# Reading a kinase surface through minibinder replacements

The surface covered here is a patch of helices and loops on a putative carbohydrate kinase from Chloroflexota, mixing hydrocarbon side chains, charged groups and exposed backbone. A 67-residue minibinder lies across it. None of these binders has been made or tested; all structures and binding effects are computed.

Target sequence: MEDMKKFDVVAVGDLNGDLILSGDVTPVFGQVEKVIDDATLTVGGSTAIFACGAARLGLSVAFVGKVGRDPIGNYLLDALTARGIDVSGVRREDVVKTGLTTVLSRGADRAMLTYLGTLATLCSADIDMQIVEQAQHLHLGSFYMLDALRPDIPRLFAAAKAHGLTVSLDTNYDPTEQWAGGIEDALAHADIFLPNETELKAIARADDWRTALAKLAAHTPVVAVKRGEKGAAAQRGEQLIEAAAPPVELVDTTGAGDSFNAGFVYGHLAGWSLERTLAFAIACGSASTRAAGGIESQPTLTEALALMNGENR

Starting binder: MSKLRYPPERIVRLFELEAGSEGVSPEAIRAFAEEFYEIYRDDDGEVPLAAFLENLEAYLERLRRER

A model of the two together, with the target as the first chain:
């Protein structure tokens, strides 16, 4: 290594509050007040949940993003700092409020109401490249929610790679369902693409996930598709690996994909085989579903290794 | 080849993450982490990932007995 890098990972992207409301949460308009079972404020945003998972696994993590100068923004910075994440790259904005998603959790179903706030205003001028350059790997999530940054994401990735970083991308769902916005240019600079099955098929414009995976892996060095309870698959060149998810009692699937991404990036940095990396990523995602919110049950390194090895202990 | 490097402060943090909720004192956690670092550090003053993974569980087991 030519330079000693300060961080294993810089996470660049969304930092959002998730307010999780549980119980009989179906709203009734008309001045009706309903009493529910629980309300929990926690860290949200695909990139932030990834960062928390990576830090929990013992990676050295910096976060680059933006929050408002408000109580939710204060909470988010404190929550990341408590997890050992360097937040010196997070901008504070005076005018636009911190993003917030309210999750109405009703048994196995949920609805989400999202105020984008500073997620929508995060732009290239907010990205502290001096922090980015000090990392070995850049991860970006929520490509389709980062409206102001999105046009510059390909250039950001190219700049990171020019400084010796590897790059991973998770797009999450496109609320417009157009699956455009320069995704091909961003993927041209990514080393690892981490979609779910729906996103993979939409971006590849294919109806079959195996066909979609092969199409994208022809141009992106590593593609890993998250398939929910069916586990996941990954392709590097012509090498295709599939692995099943271990059984866990599901409480909340929020952020399971982001916790998977943290495990996958861990295996990448550890220099593990694709097979071991995929199995470890699946274990990380599965473990995170055991409690409410995206970060509460994210595993430690030994917890994830035990689950990957079938030790369920 | 692994890109994960473990200088002394990272080893202490890793032991805190793995053992901090097991009823073991912070002083014992730090002492075990410092011993681990001194035994397994390489010529660059960092613990390689392979050495960390091979030896971590034995140290956690010893640390649990410090309760």
């Amino acid at each position: 290594m030519e330079d000693m890098k300060k961080f294993d990972v810089v996470a660049v992207g969304d930092l959002n509050g998730d307010l999780i409301l549980s119980g009989d949460v179906t709203p009734v308009f008309g001045q009706v007040e309903k009493v529910i079972d629980d309300a929990t404020l926690t860290v949200g945003g695909s990139t932030a949940i990834f960062a928390c998972g990576a830090a929990r696994l013992g990676l050295s993590v910096a976060f680059v993003g933006k929050v408002g100068r408000d109580p939710i923004g204060n909470y988010l910075l404190d929550a990341l700092t408590a997890r050992g994440i360097d937040v010196s790259g997070v901008r504070r904005e005076d005018v636009v409020k911190t993003g917030l998603t309210t999750v109405l959790s009703r048994g196995a179903d949920r609805a989400m109401l999202t105020y984008l706030g500073t997620l929508a205003t995060l732009c290239s001028a907010d990205i502290d490249m001096q922090i980015v350059e000090q990392a070995q790997h850049l991860h970006l999530g929520s490509f389709y929610m980062l409206d102001a940054l999105r046009p510059d994401i390909p250039r950001l990735f190219a700049a990171a790679k020019a400084h010796g970083l590897t790059v991973s991308l998770d797009t999450n769902y496109d609320p417009t369902e157009q699956w455009a916005g320069g995704i091909e240019d961003a993927l041209a600079h990514a080393d690892i693409f981490l979609p779910n099955e729906t996103e993979l098929k939409a971006i590849a414009r294919a109806d079959d996930w195996r066909t979609a995976l092969a199409k994208l892996a022809a141009h992106t060095p590593v593609v890993a598709v998250k398939r929910g309870e069916k586990g996941a698959a990954a392709q590097r060149g012509e090498q295709l690996i599939e692995a099943a998810a271990p059984p866990v009692e599901l409480v909340d699937t929020t952020g399971a994909g982001d916790s998977f991404n943290a495990g996958f990036v861990y295996g990448h940095l550890a220099g593990w085989s694709l097979e071991r990396t995929l199995a470890f990523a699946i274990a990380c995602g599965s473990a995170s579903t055991r409690a409410a919110g995206g970060i509460e049950s994210q595993p430690t390194l030994t917890e994830a290794l035990a689950l990957m090895n079938g030790e369920n202990r | 080849m692994s890109k994960l490097r473990y200088p002394p402060e990272r080893i202490v943090r890793l032991f805190e993450l793995e053992a901090g909720s097991e009823g073991v004192s912070p002083e014992a956690i730090r002492a075990f982490a410092e011993e681990f670092y001194e035994i397994y550090r390489d010529d660059d003053g960092e613990v390689p990932l392979a050495a960390f993974l091979e030896n971590l569980e034995a140290y956690l087991e010893r640390l649990r007995r410090e309760r």

Each trial makes replacements in the template, the best binder so far.

## 1. L17F/E18Q

In the binder's first helix, L17 grazes target A55, R56, G58 and T300. E18 hydrogen-bonds to target T300 and T302 and to the backbone of L301 and T302. Is predicted binding stronger or weaker with L17F/E18Q?

Much weaker. The variant has no reliable docked position. Added bulk or lost charge could be responsible, but the pair cannot be separated.

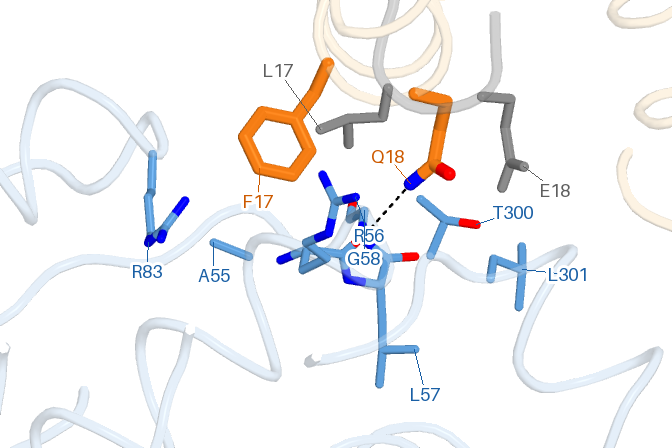
Binder L17F/E18Q is shown near target R56, G58, T300 and L301, with old side chains gray, new ones orange and target residues blue. In every panel, a dashed line is a polar contact in that particular model; only those that persist from model to model count as bonds in the text.

## 2. S21G

Binder S21, in a loop, makes no lasting target contact. True or false: S21G is predicted to favor binding.

False; it is about unchanged. Glycine makes no contact either, suggesting the serine side chain contributes little. The template stays.

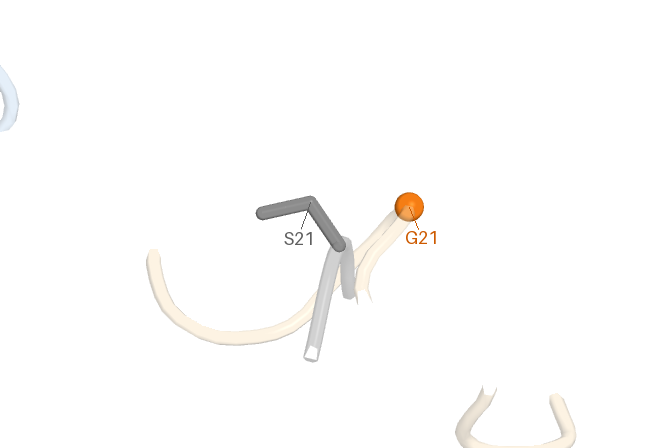
Binder S21G is shown, with no target residue close enough to draw.

## 3. L14Q

Binder L14, in the first helix, rests against target G58. Does L14Q improve predicted recognition of the target?

Yes, and L14Q enters the template. Glutamine hydrogen-bonds to the backbone of target L57; an amide plausibly suits exposed backbone better than leucine does. Binder E18 also settles against target T300, while binder F52 leaves target L301.

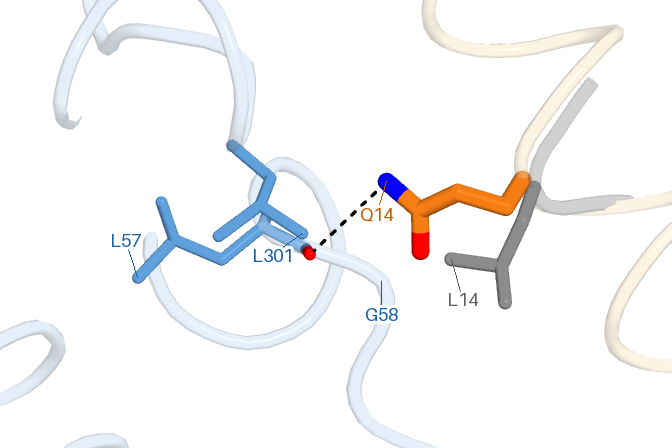
Binder L14Q is shown beside target L57, G58 and L301.

## 4. E18K

Binder E18 hydrogen-bonds along target T300 to T302. Would E18K make modelled binding stronger or weaker?

Far weaker, with no dependable binding arrangement. A carboxylate can accept hydrogen bonds from threonine hydroxyls and backbone NH groups. Positively charged lysine cannot, which probably explains the loss.

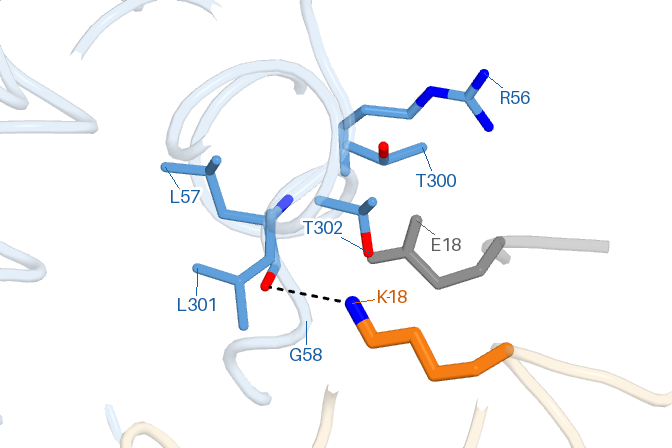
Binder E18K is shown near target T300, L301 and T302.

## 5. L4R/R5E

In the binder's opening loop, L4 nestles among target L59, Y266, L269 and A270, while R5 has no steady partner. True or false: L4R/R5E should favor binding in the model.

False; it strongly disfavors it. Binder R4 forms a salt bridge with target D8 but keeps only L269 of those neighbors, and E5 touches nothing consistently. Binder S2 and K3 also lose contacts. A charge probably fits this hydrophobic patch poorly, though neither replacement is tried alone.

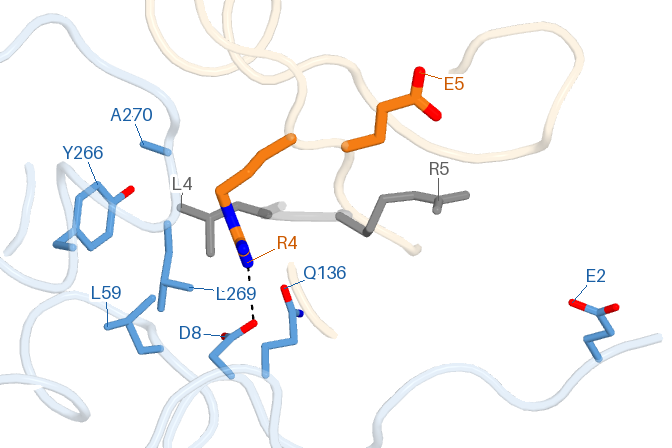
Binder L4R/R5E is shown with target D8, L59, Y266, L269 and A270.

## 6. V24I/A51V

Neither binder V24, in a loop, nor A51, in the third helix, holds a target contact. Does V24I/A51V improve computed recognition?

No, it worsens sharply, and no convincing complex emerges. The contacts do not explain this; larger side chains might disturb the binder's own fold.

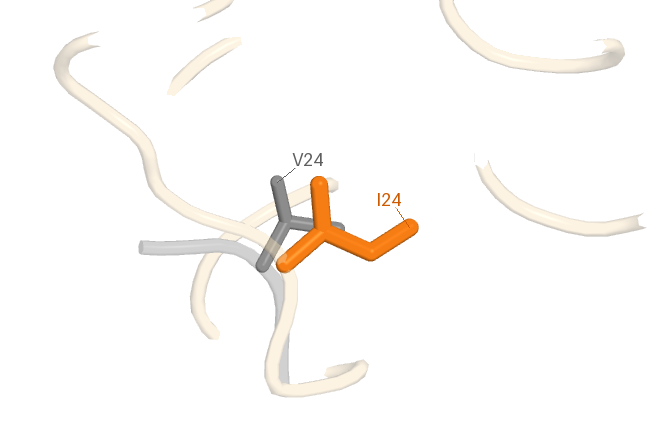
Binder V24I is shown with the variant laid onto the earlier design's pose and no target residue close enough to draw.

## 7. S2V/E18S

Binder S2 lies against target A270, and E18 bonds along target T300 to T302. Is S2V/E18S expected to bind more strongly or more weakly?

Much more weakly. Binder V2 meets target Q136 instead, and S18 only brushes target T302. Serine seems too short to reproduce glutamate's hydrogen bonds, although S2V may share the cost.

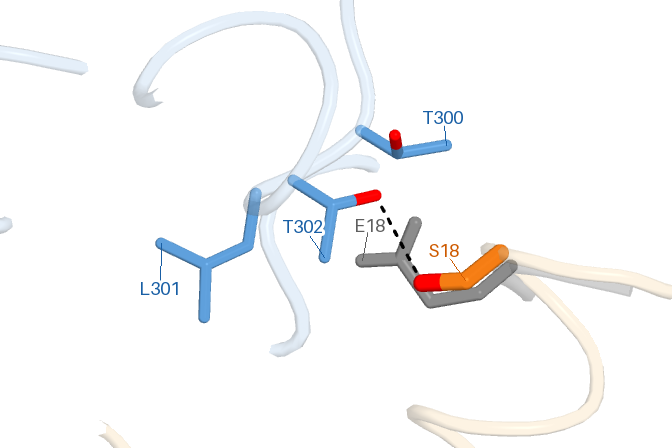
Binder E18S is shown beside target T300, L301 and T302.

## 8. G20D

Binder G20 lies in the loop after the first helix, without a steady target contact. True or false: G20D favors predicted binding.

False; it disfavors it greatly. Aspartate just reaches target R56, while binder E18 loses its close fit against target T300 and binder L53 leaves target W272. The loop may need a backbone shape that glycine adopts more easily.

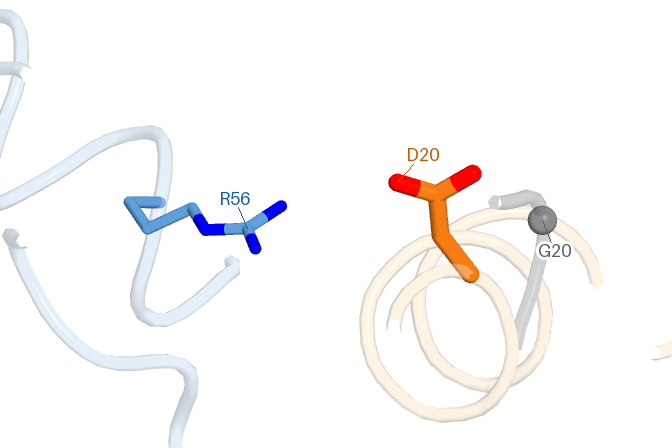
Binder G20D is shown near target R56.

## 9. L17E/L60Q

Binder L17 lightly touches target A55, R56, G58 and T300, and L60, in the third helix, skims target T302. Does L17E/L60Q improve modelled recognition?

No, it falls steeply, even though binder E17 forms a salt bridge with target R56. Binder Q60 still skims T302, but binder L56 loses its contact there. Removing either leucine may loosen the hydrophobic support for these helices.

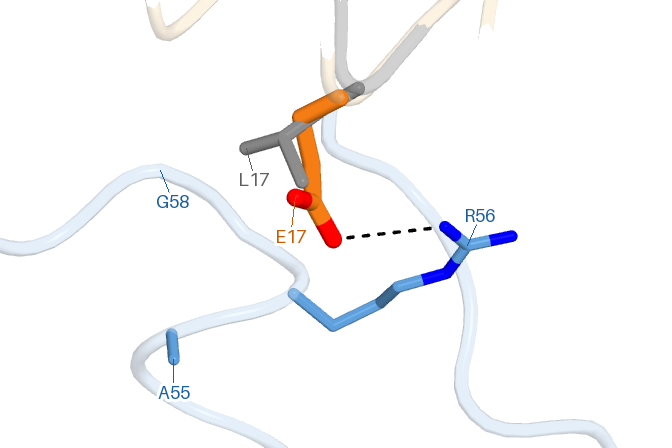
Binder L17E is shown with target A55, R56 and G58.

## 10. Y6F/Q14F

Binder Y6, in the opening loop, hydrogen-bonds to target Y266, and Q14 to the backbone of target L57. Is computed binding stronger or weaker with Y6F/Q14F?

Far weaker. Both bonds disappear: binder F6 has no steady contact, and F14 merely grazes target L57 and L301. The ring may be awkward at position 14, but either replacement could be responsible.

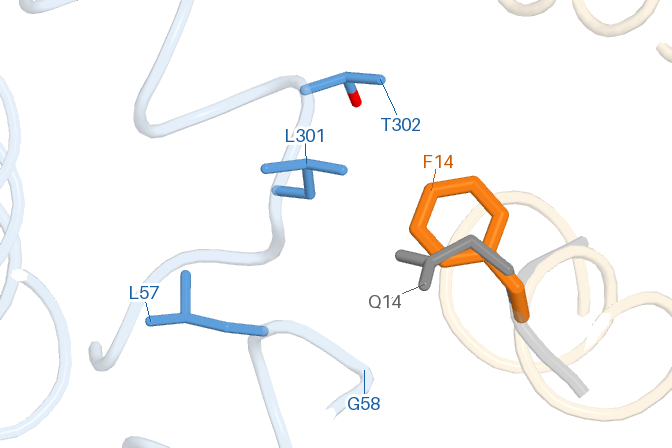
Binder Q14F is shown near target L57, G58, L301 and T302.

## 11. E46L/L49F

Binder E46, in a loop, has no lasting target partner; L49, in the third helix, touches target A270. True or false: E46L/L49F is predicted to favor binding.

True, and both join the template. Binder L46 meets target M4, while F49 spans target Y266, A270 and W272. Broader hydrophobic contact is the likely benefit, though the credit cannot be divided. Binder S2 gains hydrogen bonds to the backbone of target L269 and A270, and binder F52 returns to target L301. Binder Y6 loses its bond to target Y266, so that bond appears dispensable here.

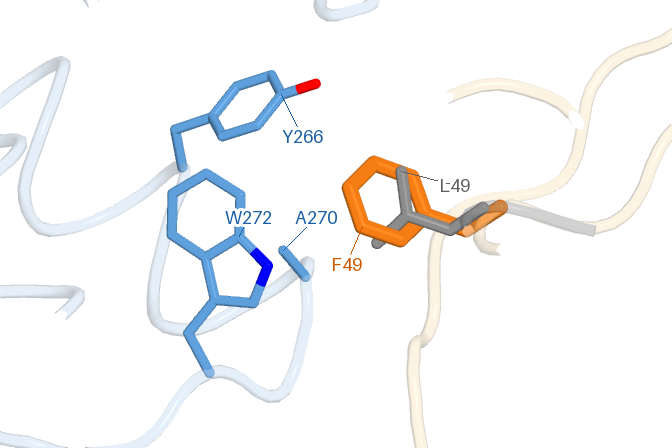
Binder L49F is shown with target Y266, A270 and W272.

## 12. L46Y

Binder L46 leans on target M4. Does L46Y improve predicted recognition?

No; it is essentially unaffected. Tyrosine keeps the same contact, suggesting that either side chain offers methionine enough nonpolar surface. The template retains leucine.

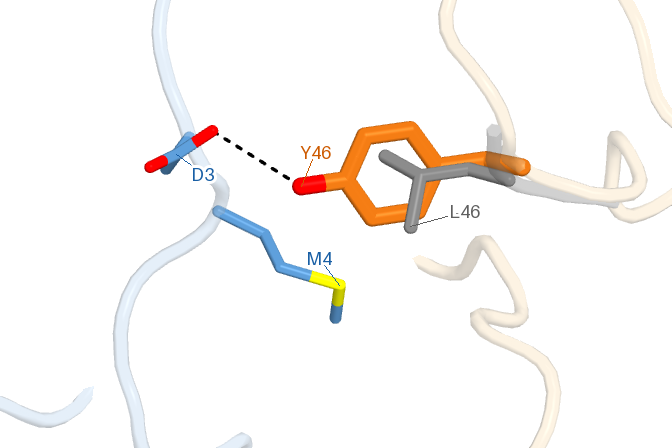
Binder L46Y is shown beside target D3 and M4.

## 13. K3Q/Q14W

Binder K3 rests on target Q136, and its backbone hydrogen-bonds to Q136 and target L269. Binder Q14 bonds to the backbone of target L57. Is K3Q/Q14W predicted to be stronger or weaker?

Much weaker. Binder Q3 keeps only the L269 bond, and W14 presses against target G58 and L301 without bonding to L57. As in trial 10, a ring at position 14 accompanies a large loss, but again it does not come alone.

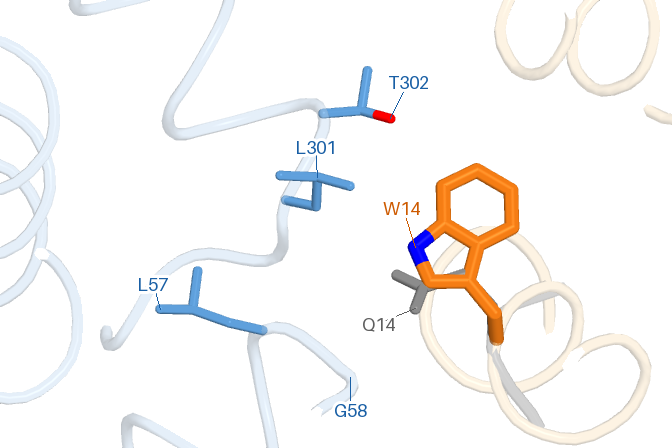
Binder Q14W is shown with target L57, G58, L301 and T302.

## 14. Q14V

Binder Q14 hydrogen-bonds to the backbone of target L57. True or false: Q14V should favor modelled binding.

False; it stays about level, and the template keeps glutamine. Valine only brushes target G58, and binder R10 loses its hydrogen bond to that residue's backbone. Glutamine's bond is therefore probably optional, and its advantage over leucine may partly reflect fit.

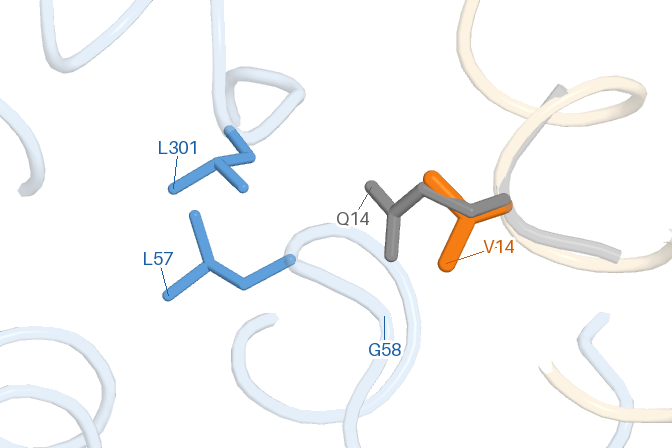
Binder Q14V is shown near target L57, G58 and L301.

## 15. R64Y

Binder R64, late in the third helix, sits near the like-charged target R313. Does R64Y improve computed recognition?

No; it is much the same, so arginine stays. Tyrosine removes that pairing but finds no steady partner, and binder E57 now approaches target E311, also a like charge. The effects may cancel, or both may be minor.

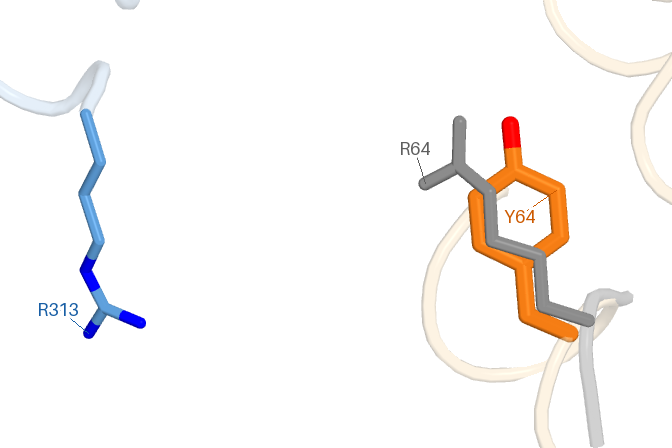
Binder R64Y is shown near target R313.

## 16. L17H

Binder L17 makes only glancing contact with target A55, R56, G58 and T300. Is predicted binding stronger or weaker with L17H?

Far weaker, with no trustworthy docked position. This replacement comes alone, so leucine appears to matter more than its light contacts suggest. Its nonpolar, branched shape may help seat the helix, consistent with trials 1 and 9.

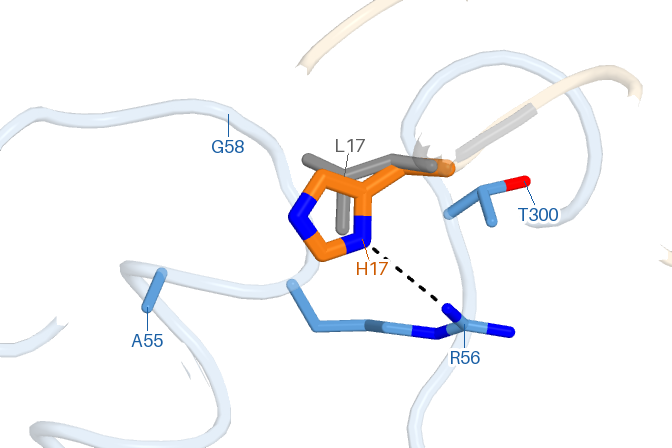
Binder L17H is shown with target A55, R56, G58 and T300.

## What this target wants from a binder

The best design carries L14Q/E46L/L49F. Its modelled interface is confident, and its predicted binding is far better than the starting binder's.

Final binder: MSKLRYPPERIVRQFELEAGSEGVSPEAIRAFAEEFYEIYRDDDGLVPFAAFLENLEAYLERLRRER

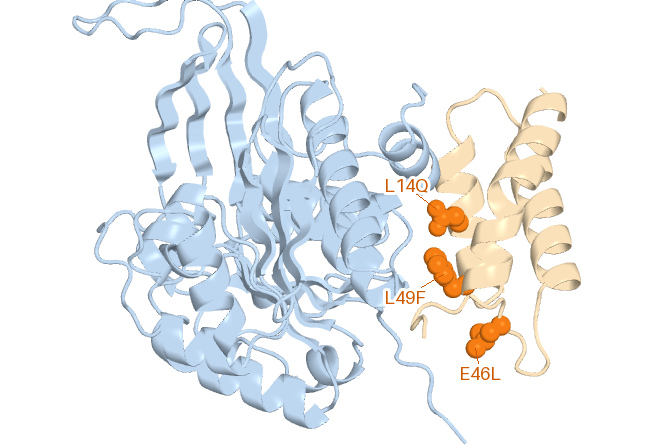
The final complex shows the target in pale blue, the binder in pale orange and side chains that differ from the start as orange spheres.

The predictions favor glutamate at binder position 18, accepting hydrogen bonds along target T300 to T302, with leucine at 17 and glycine at 20. At binder position 14 they favor glutamine or valine. Binder R10 pairs with target D8 in the final model, though no trial replaces it.

They also favor hydrophobic coverage: binder L4 and F49 around target Y266 and A270, leucine or tyrosine at binder position 46 against target M4, and binder F52 and L56 on target L301 and T302. Binder positions 21 and 64 tolerate the replacements tried.

The predictions argue against lysine at binder position 18, histidine at 17 and aspartate at 20. On the less certain evidence of paired replacements, they also discourage rings at 14, enlarging 24 and 51 together, and trading leucine at 4 or 17 for a salt bridge.